The target was a response regulator from Bacteroidota, possibly a single domain of it.

Target sequence: MINKVLCIDDDQITLVLCEMVIKKAGFAAEVFTAKNGREGLAWFSAYFSKTNKSEKQDPPQLIFLDLNMPVMNGWDFLEDYLMKYADRLPDTKVVIISSTVNPEDFSRANRYEIVIDFINKPLTTEGLDDLMQHDQLKDFF

Starting minibinder: QPTELEQYMSQLNEEERAKAEKAFDDILEAYEALADGKSEEFKDKAKEIMKKYGGDVKFFQDIFAKAIKKVQNQ

Co-folded model of the target and the binder:
């Protein structure tokens, strides 16, 4: 079981449903949510400001990232995250979740080494069961 | 910092929580219909959830109402 996941999506219904699916599948012990890319980055800013001792608080091992968000979209989040935090969190990976899977977004997502999958909404227990088999996640299960 | 779902679930007694958890499959099925653009199917499923589970899904009542209005405007 993954300890912590962070879900970043501007749709309140989507965030609630993702949390329900993640817990029902037994995919993660704790789920955190952010309503846009800026709140997603603020989560990591707060994480690093509160503690220098990682033994008591683990970062999220996985980020579920929506692309189409106001304020700061998913691509903008990903670029800023890579610049500010990713080197300090080498084990944190990203799964992009989108309402549409077009070739241009899919190709762009593949350019990011930390992006391990790109899946279509909605997130389902079946989709999470498939993620449990992913080479970079299977050791948690 | 608890999520909105965690705050809601923490206010439920054991019986109410068990009902809400049993409602999860039905709620996910409605969400799938909405995500697929099946607005009438979503509205029907949302009404059935409200009838079947009563107050145990009050948290979703406002969310479903907002989602239905969005679908009606398109």
């Amino acid at each position: 079981m993954i300890n912590k996941v962070l879900c970043i999506d501007d749709d309140q219904i989507t965030l609630v449903l993702c949390e329900m699916v993640i817990k029902k599948a037994g995919f993660a012990a704790e789920v955190f949510t952010a309503k846009n890319g800026r709140e997603g980055l603020a989560w990591f800013s707060a994480y690093f400001s509160k503690t220098n001792k990682s033994e008591k608080q683990d970062p999220p091992q996985l980020i579920f990232l929506d692309l189409n968000m106001p304020v700061m979209n998913g691509w903008d989040f990903l670029e800023d995250y890579l610049m500010k935090y990713a080197d300090r969190l080498p084990d944190t990976k990203v799964v992009i979740i989108s309402s549409t899977v077009n070739p241009e977004d899919f190709s762009r997502a593949n350019r990011y080494e930390i992006v391990i999958d790109f899946i279509n909404k909605p997130l389902t227990t079946e989709g999470l069961d498939d993620l449990m088999q992913h080479d970079q996640l299977k050791d948690f299960f | 910092q608890p999520t909105e779902l965690e705050q809601y679930m923490s206010q439920l007694n054991e019986e109410e929580r068990a009902k809400a958890e049993k409602a999860f499959d039905d709620i996910l099925e409605a969400y799938e219909a909405l995500a697929d653009g099946k607005s009438e199917e979503f509205k029907d499923k949302a009404k059935e959830i409200m009838k079947k589970y009563g107050g145990d899904v009050k948290f979703f009542q406002d969310i479903f109402a907002k989602a239905i209005k969005k679908v009606q405007n398109q």

Every structure and every verdict on binding here came from prediction rather than measurement.

The first mutant combined Thr3His, Glu4Leu and Phe59Tyr. Binder Thr3 had hydrogen-bonded to target Glu19, Glu4 had made polar contacts with target Gln12 and Lys35, and Phe59 had rested on target Val16. The mutant came out behind in the prediction, so the starting design remained the parent sequence. No reliable binding pose emerged. Lost polar contacts or a hydroxyl beside a hydrophobic patch could each have been responsible.

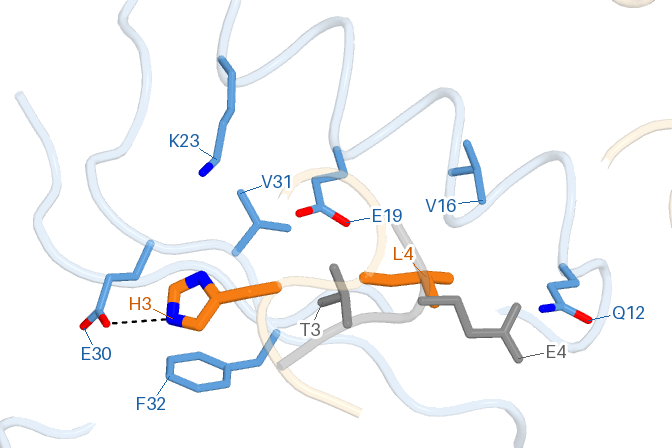
Thr3His and Glu4Leu near target Gln12 and Glu19, with old side chains gray, new ones orange and target residues blue. The close-ups each come from a single predicted structure, whose polar contacts are dashed; the text follows the consensus of the predictions, so the two can differ.

Tyr31Val and Phe59Leu replaced two aromatic residues. In the binder's second helix, Tyr31 had covered target Ile13, Leu17 and Pro122, while Phe59, in the fourth, lay against target Val16. The prediction put this mutant far behind, and it was dropped. Its placement was uncertain, perhaps because the smaller side chains could not fill the space the rings had occupied.

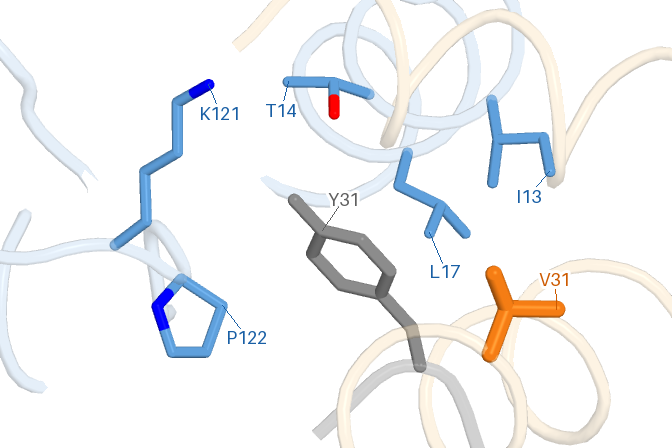
Tyr31Val, overlaid on the parent pose, with target Ile13, Leu17 and Pro122.

Phe24Glu, Leu28Ile and Glu32Asp all fell in the second helix. Phe24 had touched target Met20, Leu28 had touched target Val21, and Glu32 had grazed target Pro122 and Thr124. This mutant came out ahead and became the parent sequence. Glu24 still lay against Met20, Asp32 stayed peripheral, and Ile28 reached target Met20, Val21 and Lys24. Broader packing may have helped, although no substitution was tested alone.

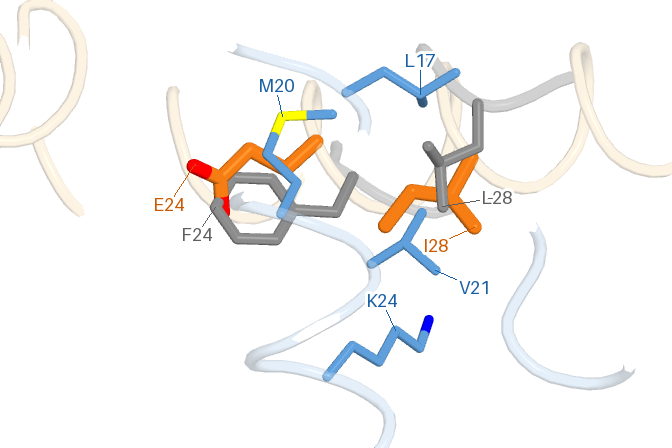
Leu28Ile and Phe24Glu beside target Met20, Val21 and Lys24.

Next came Glu6Gln and Glu40Gln. Glu6, in the first helix, had formed a salt bridge with target Lys23 but also sat near the like charge of target Glu19. Glu40 had no lasting contact. The pair moved ahead in the prediction and was kept. Gln6 now hydrogen-bonded to Glu19, while Gln40 stayed off the interface. Turning a repulsion into a hydrogen bond plausibly outweighed the lost salt bridge.

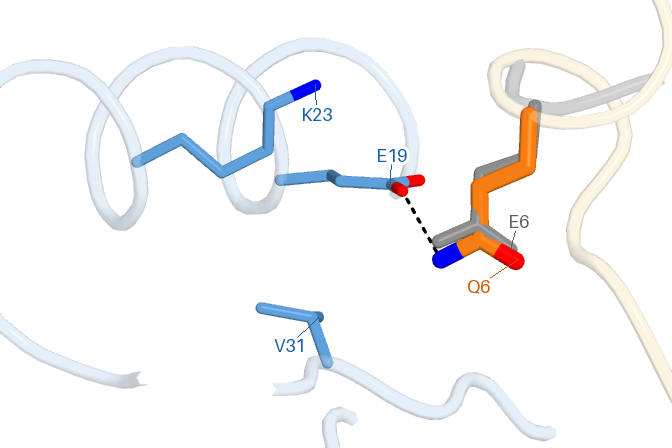
Glu6Gln with target Glu19, Lys23 and Val31.

Tyr31Phe was tried with Gly54Glu and Asn73Ser. Of the old residues, only Tyr31 steadily touched the target, at Leu17 and Pro122. The result came out ahead, giving a new parent sequence. Phe31 kept both contacts, the other two positions still made none, and binder Glu4 gained packing against target Gln12. A ring without a hydroxyl may have suited this nonpolar patch, though the distant substitutions could also have contributed.

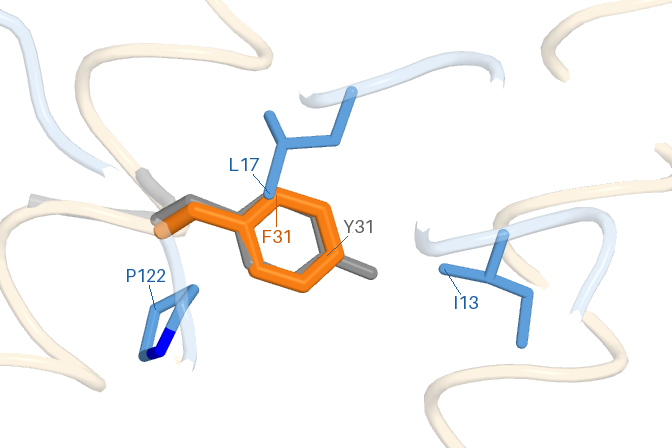
Tyr31Phe with target Ile13, Leu17 and Pro122.

Another mutant carried Gln6Leu, Phe31Tyr and Ala67Ile. Gln6 had hydrogen-bonded to target Glu19, Phe31 had lain on target Leu17 and Pro122, and Ala67 had touched target Ile13. It fell far behind in the prediction and was discarded. Leu6 only brushed Glu19 and Lys23, while Tyr31 kept the ring's contacts. Ile67 reached both Ile13 and Leu17, but binder Ile63 lost its packing on Ile13, and Glu4 its packing on target Gln12. The missing hydrogen bond and crowding at position 67 were both plausible causes.

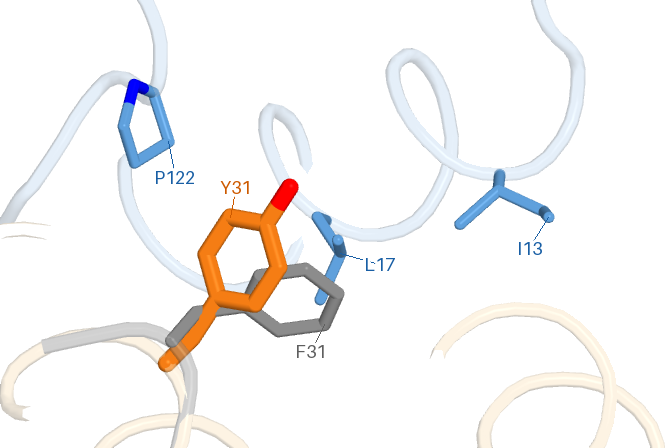
Phe31Tyr with target Ile13, Leu17 and Pro122.

Phe60Leu was made alone, at a fourth-helix position that had packed against target Met20. The prediction placed it ahead, and it joined the parent sequence. Leu60 made only marginal contact with Met20, so the contacts did not explain the gain. The large ring was evidently dispensable here.

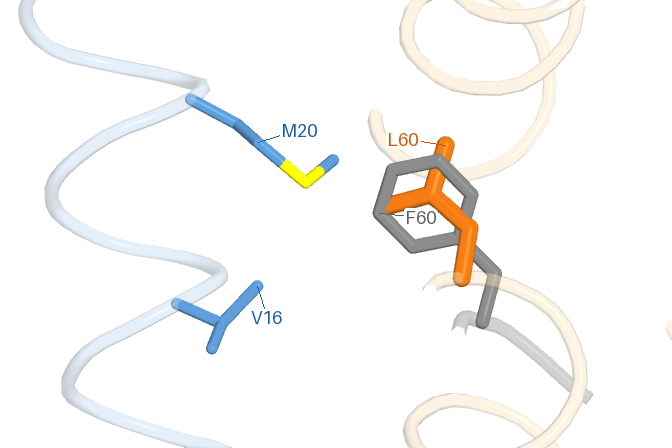
Phe60Leu near target Val16 and Met20.

Glu4Leu, Asp25His and Phe59Met altered residues that had provided, respectively, a hydrogen bond to target Gln12, a salt bridge to target Lys24 and packing on target Val16. This mutant landed far behind, leaving the parent sequence unchanged. It could not be placed with confidence. Leucine cannot hydrogen-bond through its side chain, histidine lacks a negative charge and methionine is floppier than a ring, so any of the three might have hurt.

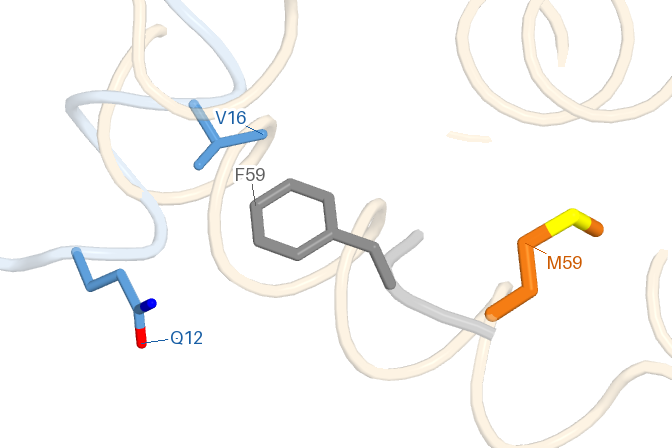
Phe59Met, overlaid on the parent pose, with target Gln12 and Val16.

Ile28Leu, Phe31Trp and Lys70His followed. Ile28 had packed on target Met20, Val21 and Lys24, Phe31 on target Leu17, and Lys70 had paired with target Asp11. The mutant came out behind in the prediction and was set aside. Leu28 retained the same partners and Trp31 touched Leu17 and Pro122, but His70 had no steady contact. The lost salt bridge was the clearest suspect, since histidine is shorter than lysine and mostly uncharged.

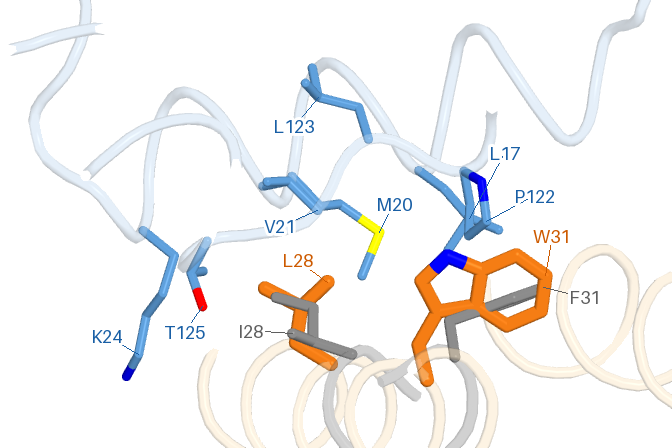
Ile28Leu and Phe31Trp with target Leu17, Met20, Val21, Lys24 and Pro122.

Lys45Leu and Gln61Ala, in the third and fourth helices, changed residues with no persistent target contact. The prediction was essentially level, and the parent sequence stood. Neither new side chain engaged the target, which probably explained the tie, although binder Lys70 picked up packing against target Ile13.

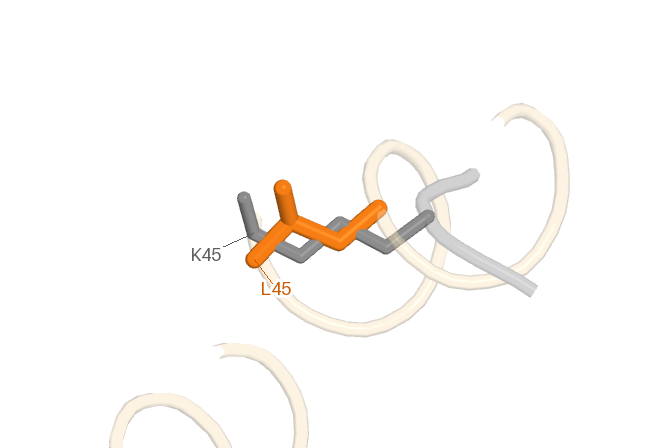
Lys45Leu, with no target residue close enough to be drawn.

Lys43Leu and Asp56Ser, in the third helix and a loop, likewise changed residues with no persistent target contact. This mutant came out ahead in the prediction and was carried forward. Both positions remained off the interface, so direct contacts offered no explanation. An effect on the binder's own fold was possible.

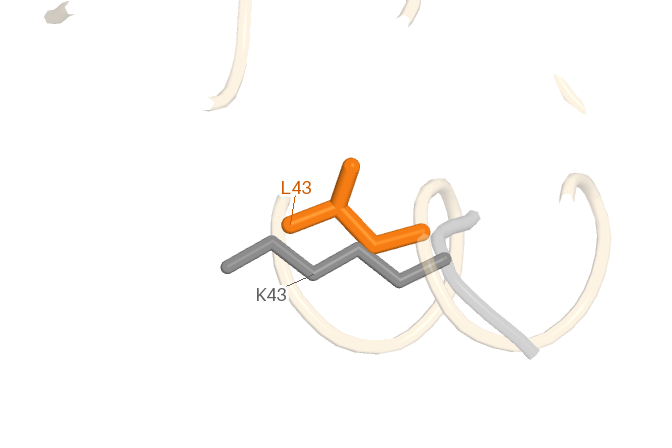
Lys43Leu, with no target residue close enough to be drawn.

Leu5Lys, Glu24Arg and Ile27Leu were then combined. Leu5 had leaned on target Glu19, Glu24 and Ile27 had both touched target Met20, and Glu24 had also formed a salt bridge with target Lys23. The mutant trailed far behind and was not kept. No dependable pose was found. Arginine may have been repelled by Lys23, or the other substitutions may have disturbed the packing.

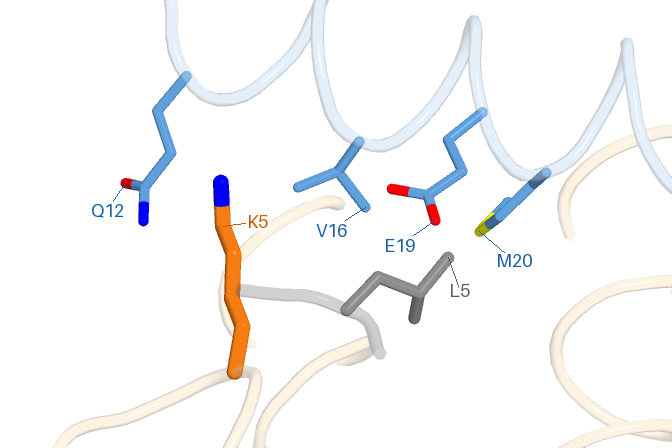
Leu5Lys, overlaid on the parent pose, near target Val16, Glu19 and Met20.

Glu4Gly, Leu60Lys and Lys70Arg replaced a hydrogen-bond partner of target Gln12, a light contact with target Met20 and the salt-bridge partner of target Asp11. In the prediction the mutant came out far behind, and it was rejected. Its binding mode was unresolved. Arginine preserved the charge, so suspicion fell more on the helix-loosening glycine and on a lysine placed beside nonpolar surface.

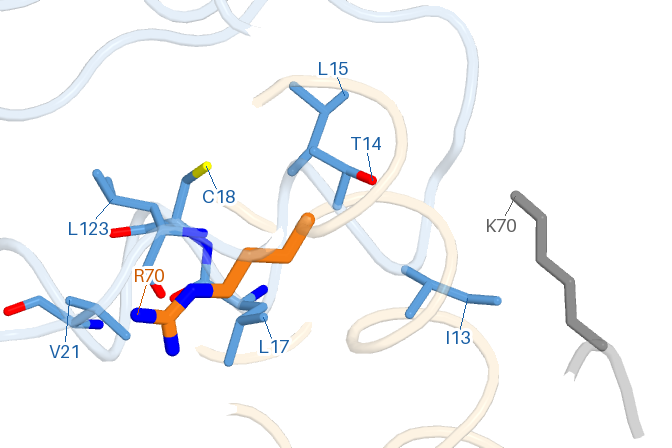
Lys70Arg, overlaid on the parent pose, with target Ile13, Thr14 and Leu17.

Thr3Ser and Glu24Gln were conservative substitutions. Thr3 had hydrogen-bonded to target Glu19 and packed on it and target Thr33, while Glu24 had contacted target Met20 and Lys23. The mutant finished about even with the parent sequence, which was retained. Ser3 kept the hydrogen bond without the packing, and Gln24 kept the Met20 contact without the salt bridge. Neither lost interaction appeared to matter much.

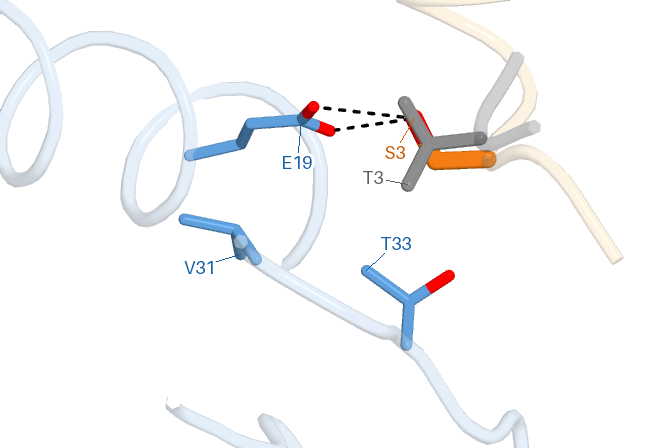
Thr3Ser with target Glu19, Val31 and Thr33.

Glu24Gly, on its own, removed the side chain that had touched target Met20 and paired with target Lys23. The prediction hardly moved, and Glu24 stayed. Gly24 only skimmed Met20, and binder Ile27 lost its packing there too. The glutamate therefore seemed to contribute little overall, despite its visible contacts.

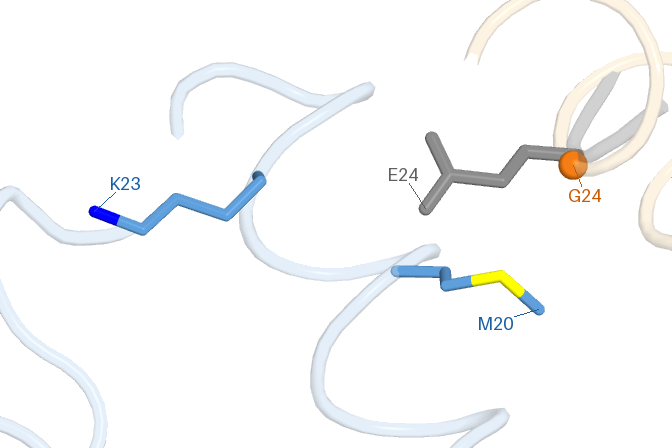
Glu24Gly with target Met20 and Lys23.

Asp25Leu, Asp32Ser and Phe59Gln were tested together. Asp25 had packed against target Lys24 and formed a salt bridge with it, Asp32 had grazed target Thr124, and Phe59 had covered target Val16. The mutant came out far behind in the prediction and was abandoned. It had no trustworthy pose, probably because a charge pair was lost, a hydrophobic contact was made polar, or both.

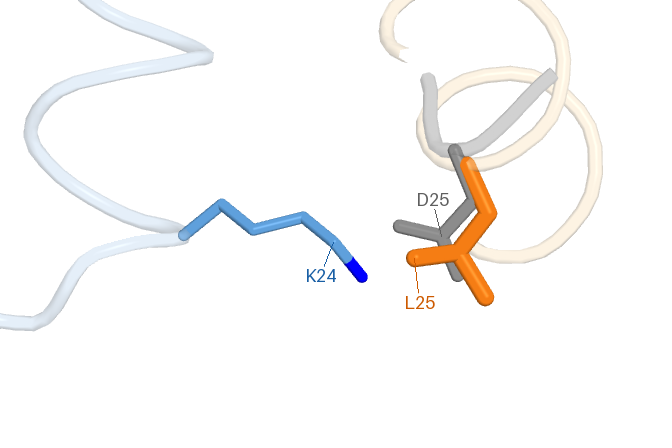
Asp25Leu, overlaid on the parent pose, with target Lys24.

The best design overall was the parent sequence reached with Lys43Leu and Asp56Ser. It also carried Glu6Gln, Phe24Glu, Leu28Ile, Tyr31Phe, Glu32Asp, Glu40Gln, Gly54Glu, Phe60Leu and Asn73Ser. It came out far ahead of the start in the prediction, with a confidently modelled interface.

Final sequence: QPTELQQYMSQLNEEERAKAEKAEDDIIEAFDALADGKSQEFLDKAKEIMKKYEGSVKFLQDIFAKAIKKVQSQ

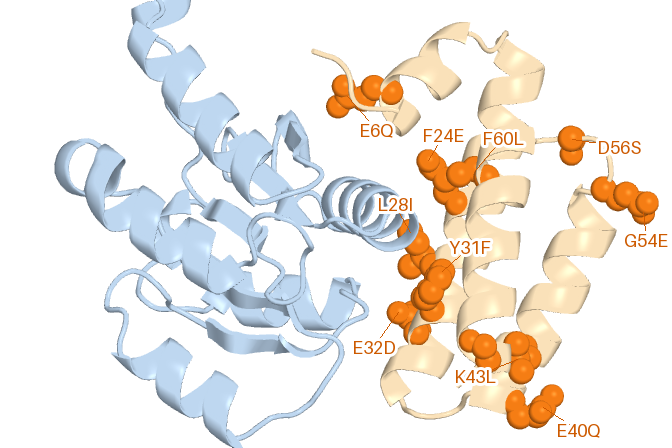
The final complex, with the target pale blue, the binder pale orange and side chains that differ from the start shown as orange spheres.

The predictions favored a binder that covered the target's Ile13, Val16, Leu17, Met20, Val21 and Pro122 with fitted hydrophobic side chains. On the binder, that meant isoleucine at 27, 28 and 63, phenylalanine at 31 and 59, and alanine at 35 and 67. Position 60 did better with leucine than with phenylalanine.

Around that patch, the favored design had complementary polar groups: a small hydroxyl side chain at 3 and neutral Gln6 for target Glu19, Glu4 and Lys66 for target Gln12, Asp25 for target Lys24, and Lys70 for target Asp11. Binder position 24 tolerated glutamate, glutamine or glycine.

Every mutant that replaced binder Glu4, Asp25, Phe59 or Lys70 came out behind, although always alongside other substitutions. With that same caveat, the predictions argued against an acid or leucine at position 6, a small residue at 31, a positive charge at 24 or 60, and added bulk at 67.